A phenylalanine on a loop of the target, a bacterial GRAM domain-containing protein, lies amid side chains from the first helix and the loops of a 65-residue minibinder. Its hydrophobic loop and the adjacent strands form the site examined here. All structures and binding outcomes below are computed predictions, with no affinity measurements behind them.

The target sequence is: MLGAIDVYSFLLTDDEQILKKDLANLYCDGEAFNGALYLTNDRIVFVGYILDINNKYLEEIPLTHVQELKQEKTFFFIPNVLVITTIKERILKFVVNRRSEWYSNILEQINK

The starting binder sequence is: QRKLTDLERAALSNYIENRLAEKAEREGSSPEERRKNLRETIAETKKKAPPAANELFAEYERLAQ

In silico complex, binder last:
């Protein structure tokens, strides 16, 4: 069976399934990106663009590389930031809808 | 005073857009309804946001014209 490549374009491995996807903004290493966030059974993937369509940004976090998963509020009332710290101590902050669902779903996959 | 960081701006914009999407689903999305919902959302959000957010609200208010 032929596998499908998403328009935001990252390749799935043979047994990999997308469990959740939505638009998101990433803040990491002093830069901000518009894009899409994906949870699969193996990893968390962010696909975004730098300046134009030809400068695609890809961030990939295997589930085994998640050291810490946190939720942050902005201005004490906006509950839409998901924070991932990797085992290499990089901190990625995602603005994402239904953040609590993302948090719970990621934890479920990590703990399976 | 200070400006919003990129993260703060993105989080606030996302919050505003989600509130608008919820209102559109319940109340409709004609051009007139979208303008009303935007004005209401800005007014509600302004009550809680810091002054640094006023530049972003002004951008949204221009869109409501």
């Amino acid at each position: 069976m032929l596998g499908a490549i998403d328009v935001y374009s990252f390749l799935l491995t043979d047994d990999e399934q997308i469990l959740k996807k939505d638009l998101a903004n990433l803040y990491c290493d002093g830069e901000a990106f518009n894009g899409a966030l994906y949870l699969t059974n193996d990893r968390i993937v962010f696909v975004g663009y730098i300046l134009d369509i030809n400068n695609k940004y890809l961030e990939e976090i295997p589930l085994t590389h998640v050291q810490e998963l946190k939720q942050e509020k902005t201005f004490f009332f906006i509950p839409n930031v998901l924070v991932i710290t990797t085992i290499k101590e990089r901190i990625l902050k995602f603005v994402v809808n239904r953040r609590s669902e993302w948090y719970s779903n990621i934890l479920e996959q990590i703990n399976k | 005073q200070r400006k919003l960081t990129d993260l703060e701006r993105a989080a606030l914009s996302n919050y505003i857009e989600n509130r608008l999407a919820e209102k559109a689903e319940r109340e409709g999305s004609s051009p007139e309804e979208r303008r009303k919902n935007l004005r209401e959302t800005i007014a509600e959000t302004k009550k809680k946001a810091p002054p640094a957010a006023n530049e972003l609200f002004a951008e949204y208010e221009r869109l409501a014209q």

That phenylalanine, F75, shares its loop with T74, F77, I78 and N80, while the target's strands present N25, Y27, V81, K93 and V95, with N97 just beyond. Helix 1 of the binder spans both surfaces, and helix 2 rests against target F77. Each design is made from, and compared with, the best so far, called the baseline.

The first design combines N18S and K48G. In the starting binder, N18 of helix 1 hydrogen-bonds to target N97, and K48 of helix 2 lies against target F77. Relative to the baseline, the pair is predicted to bind far worse, and no reliable pose emerges. Serine may be too short to reach N97, while glycine removes a packing side chain and may destabilize the helix.

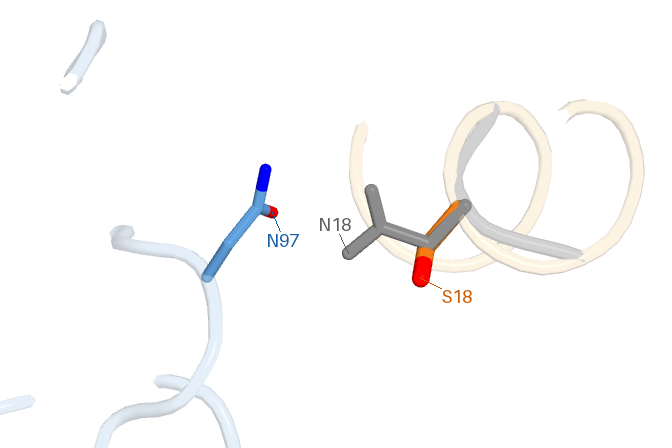
N18S is shown beside target N97, with the variant overlaid on the baseline pose, the old side chain gray, the new one orange and the target blue. Here and below, any dashes link polar atoms that lie close in one sampled model; the discussion ignores those that don't recur across predictions.

A11Y and Y15R both alter helix 1. Binder A11 touches target T74 and hydrogen-bonds through its backbone to N80, while binder Y15 covers target F77 and I78. With these mutations, the binder's modelled hold loosens greatly, leaving its placement uncertain. Tyrosine probably crowds the space around position 11, and arginine brings a charge to a hydrophobic patch.

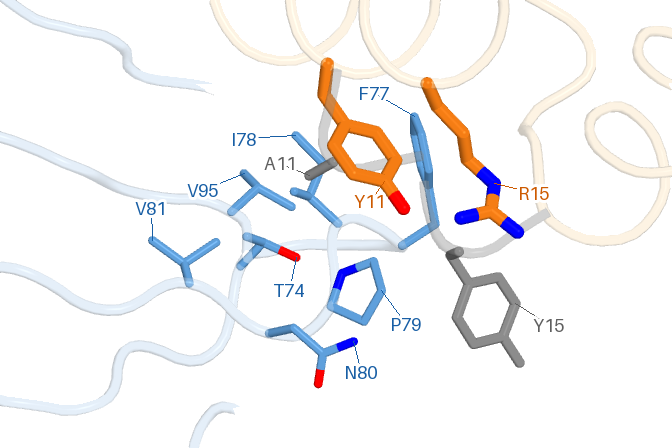
A11Y and Y15R are shown with target T74, F77, I78 and N80.

In helix 2, I42L changes a residue with no stable target contact, and K48E reverses the charge beside target F77. The variant's predicted affinity sinks below the baseline. Binder E48 still meets F77 and L42 makes no lasting contact, so the contacts do not explain the loss.

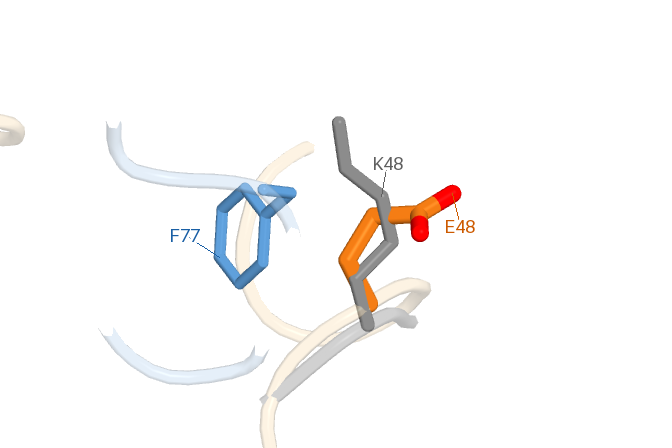
K48E is shown next to target F77.

The next design pairs E8L with N14V. Binder E8 rests on target T74 and F75, while binder N14 hydrogen-bonds to target N80 and N97 and touches V95. Binding is predicted to be much weaker than for the baseline, with no dependable pose. Valine cannot form the amide's hydrogen bonds, a plausible cause, although E8L may contribute.

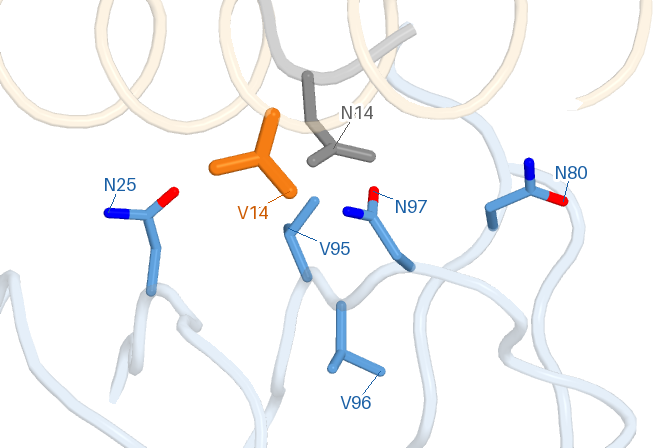
N14V is shown among target N25, N80, V95 and N97.

N14S and Y15M replace the binder's amide at target N80 and N97 and its ring over target F77 and I78. The computed hold loosens sharply, and the binder finds no convincing position. Serine is polar but probably too short to bridge the asparagines, and methionine lacks the flat face that tyrosine offers the loop.

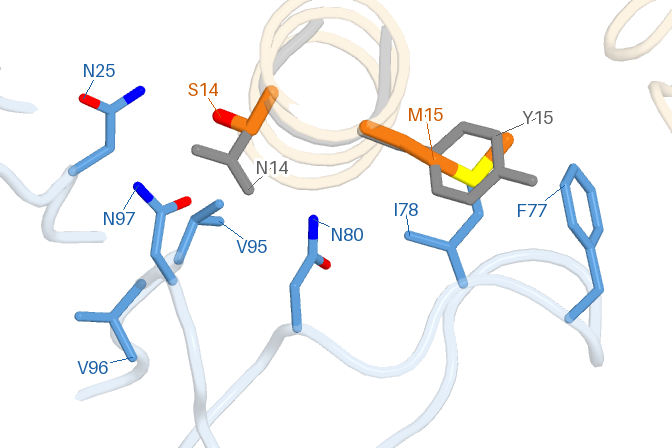
N14S and Y15M are overlaid on the baseline pose near target F77, I78, N80 and N97.

K48E, at the contact with target F77, now accompanies E17Q, at a helix 1 position with no persistent target partner. The variant's predicted affinity stays about level with the baseline, which is retained. Binder E48 keeps the F77 contact, and Q17 gains none. The aliphatic part of residue 48 may therefore matter more than its charge, and the earlier loss may owe more to I42L, unless E17Q compensates here.

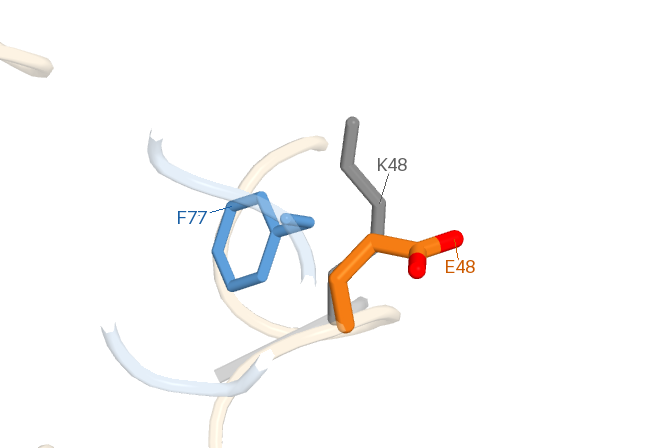
K48E is drawn with target F77.

A11I enlarges the binder residue beside target T74 and N80, while P50G removes a loop proline that leans on target F75. Relative to the baseline, the design is expected to bind far worse, and its pose is unresolved. Branched isoleucine may not fit at position 11, and glycine may both uncover F75 and make the binder's loop more mobile.

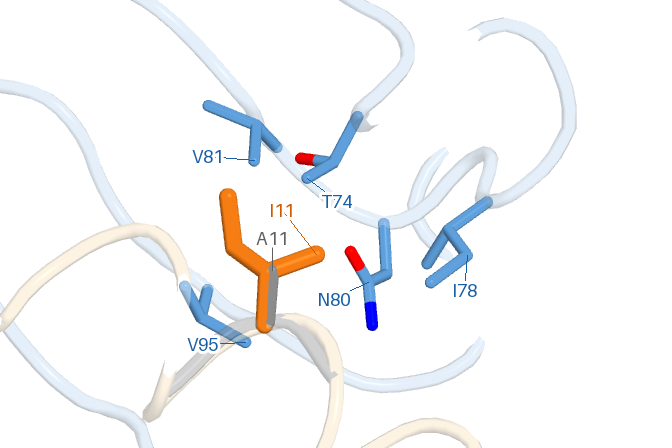
A11I is overlaid on the baseline pose among target T74, I78, N80, V81 and V95.

R2F changes a binder loop residue that only grazes target F75, and A11H again replaces the alanine at target T74 and N80. With both, the modelled hold loosens markedly, and no trustworthy arrangement is found. Since R2 contributes little contact, the bulk of histidine is the likelier cause.

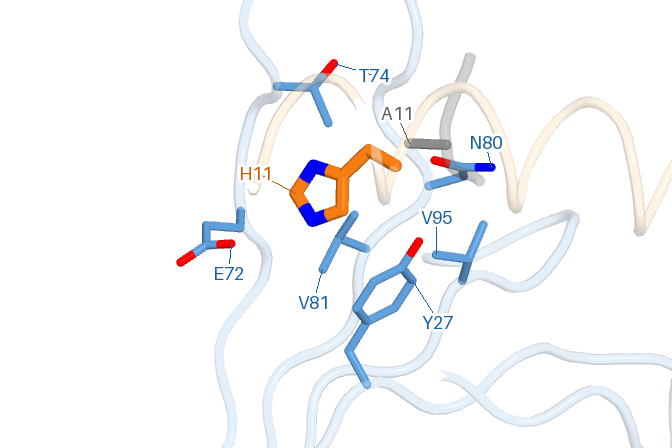
A11H is shown with target Y27, T74, N80, V81 and V95.

L4F enlarges a binder loop residue on target F75, and Y15W enlarges the ring on target F77 and I78. The variant's computed affinity falls below the baseline. Both new residues keep those partners, W15 also reaches target P79, and binder A53 and L56 now meet F75. The added contacts leave the decline unexplained, but show that a broader interface need not be favored.

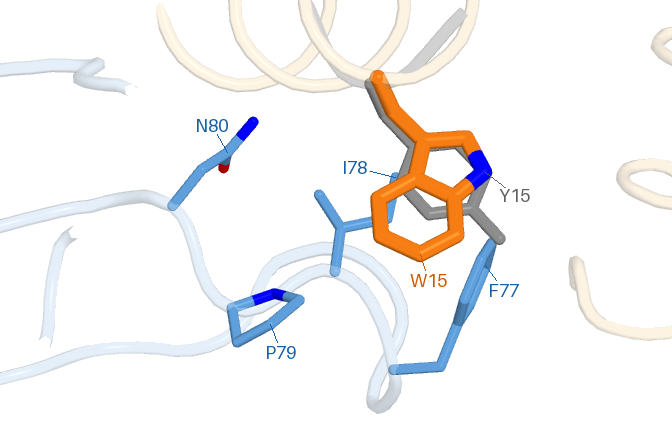
Y15W is shown against target F77, I78, P79 and N80.

A11L and L12V change neighbors in helix 1, the first at target T74 and N80, the second on target F75 and I78. The pair is predicted to bind worse than the baseline, and the binder adopts a different pose. Its L11 now touches target Y27, F75 and F76, with a backbone hydrogen bond to Y27, while its V12 meets target F76 and F77. The shift suggests that leucine, like the other large replacements, does not fit where alanine sits.

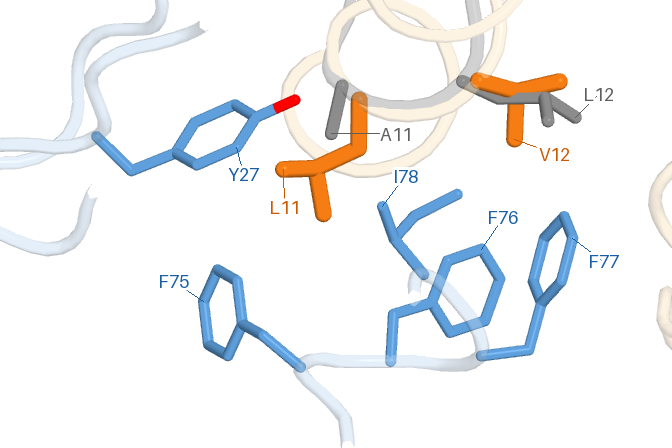
A11L and L12V are shown with target Y27, F75, F76 and F77, the baseline binder overlaid on the variant's pose.

K48Y and P50I replace the binder residues that rest on target F77 and F75, respectively. With them, the predicted hold loosens greatly, and no pose can be assigned with confidence. Both new side chains could suit phenylalanine chemically, so the difficulty may lie in their bulk or in losing proline's constraint on the loop.

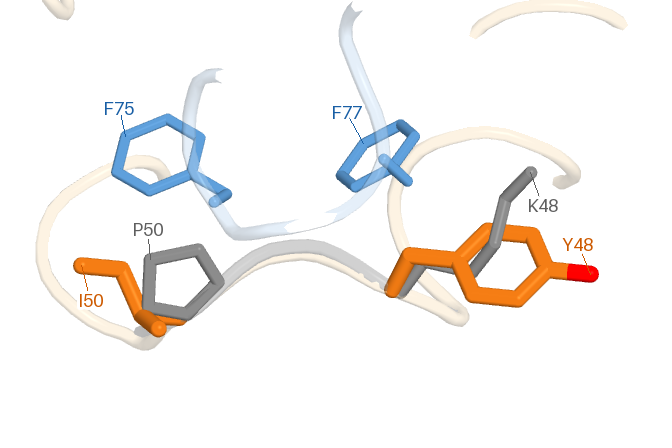
K48Y and P50I are overlaid on the baseline pose beside target F75 and F77.

L7F and E8Q lie early in helix 1, where L7 touches target Y27 and K93, and E8 touches target T74 and F75. The variant's predicted affinity rises above the baseline, and both mutations are carried forward. Binder F7 spreads across target N25, L26, Y27, V81, K93, F94 and V95, while Q8 keeps only F75 and binder L12 loses target I78. Fuller coverage of the strands could explain the gain, as could removal of a charge beside F75.

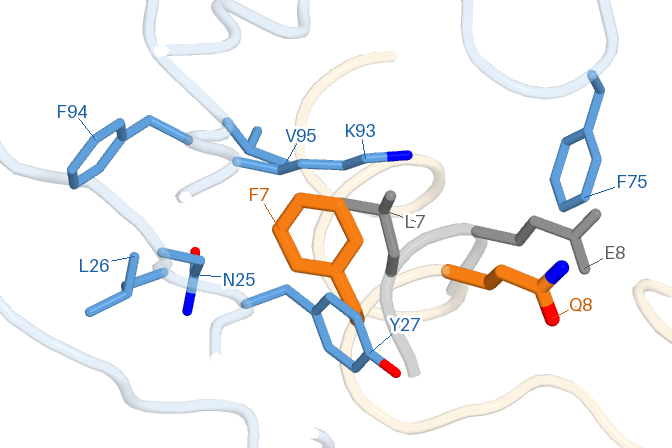
L7F and E8Q are shown with target N25, Y27, F75, K93 and V95.

On this baseline, F7L withdraws the ring from the target's strands, and N14E places an acid where the amide bonds to target N80 and N97. The design is expected to bind worse than the baseline. Binder L7 touches only target Y27 and K93, and E14 retains V95 and the bond to N97 but loses N80. Binder Q8, A10 and L12 gain target T74, Y27 and I78, respectively. Unlike an amide, a carboxylate cannot donate a hydrogen bond, which may account for the loss, perhaps together with the reduced strand coverage.

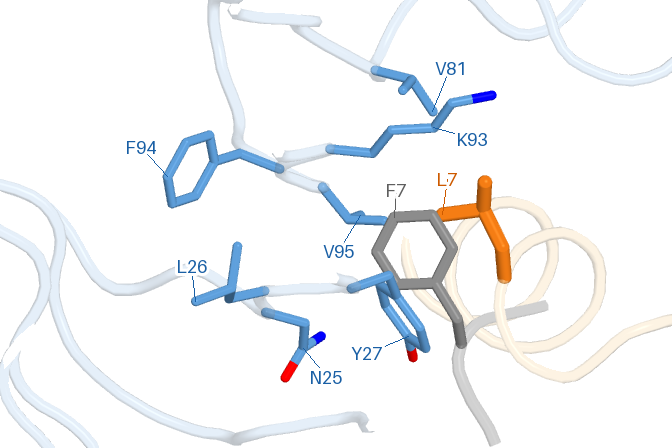
F7L is shown over target N25, Y27, V81, K93 and V95.

A10N alters a helix 1 residue touching target N25, and N14I replaces the partner of target N80, V95 and N97. The modelled hold loosens severely, with no well-defined pose. Isoleucine, like valine, has no polar group for the target's asparagines, and the larger residue at position 10 may add crowding.

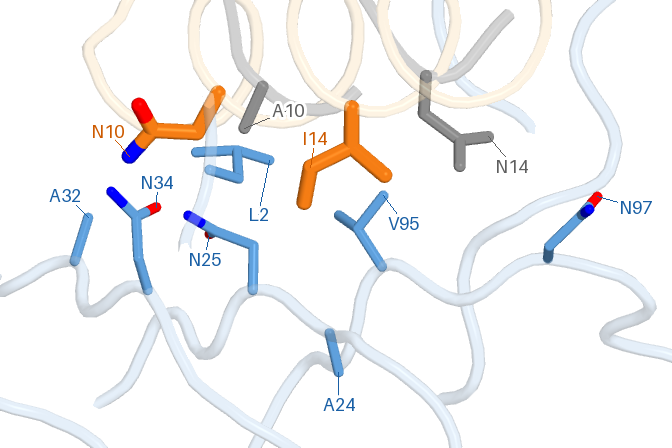
N14I and A10N are shown near target N25, N34, V95 and N97.

F7L, which removes the ring from the target's strands, is next paired with A11S, at the alanine beside target T74 and N80. The variant's computed affinity climbs above the baseline, and it becomes the new baseline, carrying L7, Q8 and S11. Serine preserves alanine's contacts and adds side-chain hydrogen bonds to T74 and N80. Binder L7 touches target Y27, V81 and K93, while binder Q8, L12 and T45 regain target T74, I78 and F77, respectively. Although A11S is not tested alone, a likely reading is that serine is small enough to fit and brings a hydroxyl to polar partners that alanine's methyl cannot satisfy.

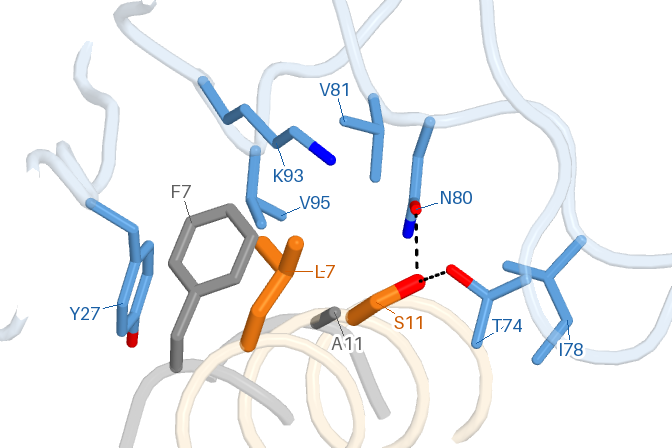
F7L and A11S are shown with target Y27, T74, N80, V81 and K93.

L7E replaces the leucine on target Y27, V81 and K93, and N18Y replaces the amide bonded to target N97. Relative to the baseline, predicted binding is far worse, and the binder cannot be placed reliably. Despite the nearby lysine, glutamate probably suits this largely nonpolar patch poorly, and tyrosine may be too long to keep the N97 bond.

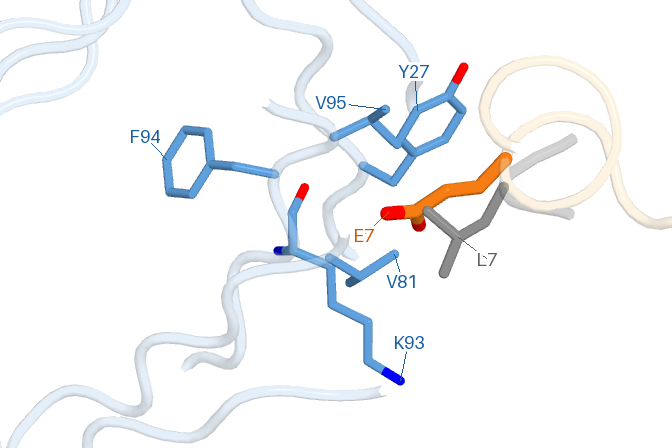
L7E is overlaid on the baseline pose among target Y27, V81, K93 and V95.

L7E is also combined with A10V. Both original residues touch target Y27 in the baseline, with L7 extending to V81 and K93. Here the computed hold loosens greatly, and no credible pose results. The recurrence of L7E points to a cost of burying charge, although branched valine may also crowd Y27.

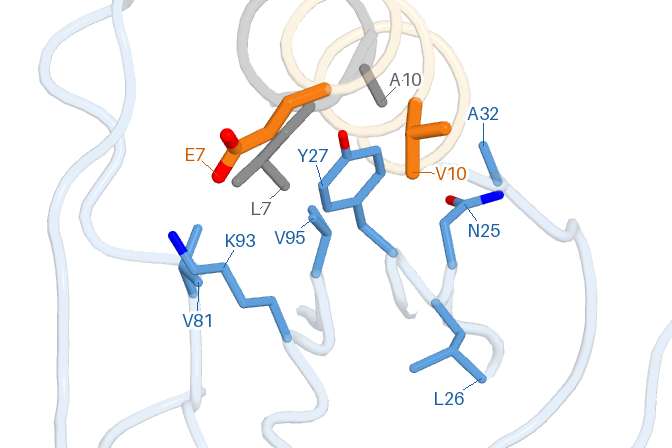
L7E and A10V are shown with target N25, Y27, V81 and K93.

L7R and A10L place a positive charge and a larger hydrophobic group at the same binder positions over target Y27. The variant's predicted affinity sinks far below the baseline, and its placement is uncertain. Neither charge appears to suit position 7, although each is tested only alongside another mutation.

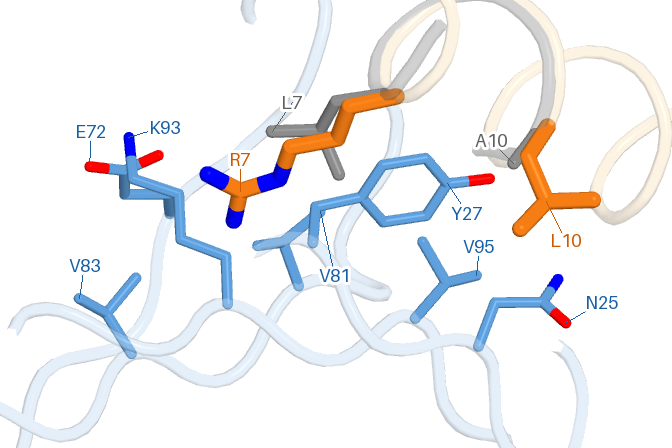
L7R and A10L are overlaid on the baseline pose near target N25, Y27, E72, V81 and K93.

The best design overall is the one produced by F7L and A11S. Because position 7 returns to leucine, it differs from the start only by E8Q and A11S. It is predicted to bind far better than the start, with a confidently modelled interface.

Its sequence is: QRKLTDLQRASLSNYIENRLAEKAEREGSSPEERRKNLRETIAETKKKAPPAANELFAEYERLAQ

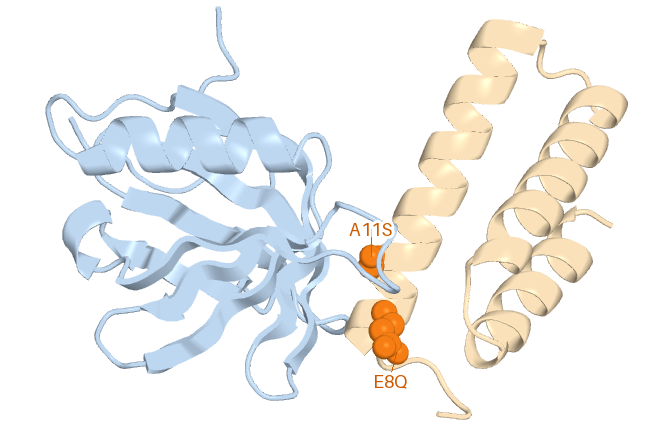
The whole final complex is shown with the target pale blue, the binder pale orange and the side chains changed by E8Q and A11S as orange spheres.

Since mutations are always paired, preferences at single positions remain inferences. The predictions favor a binder whose first helix carries the interface, with a small hydroxyl at position 11 for target T74 and N80, asparagine at 14 for target N80 and N97, and asparagine at 18 for N97. Around this polar center they favor leucine or phenylalanine at 7 and alanine at 10 against the target's strands. The target's F75, F77 and I78 are best covered by binder L4, Q8, L12 and Y15, supported by T45, proline at 50 and a long side chain at 48, whose charge seems secondary. The predictions disfavor bulk at 10 or 11, charge at 7, loss of the amides at 14 or 18, and replacement of Y15 or P50, even by residues that offer more hydrophobic surface.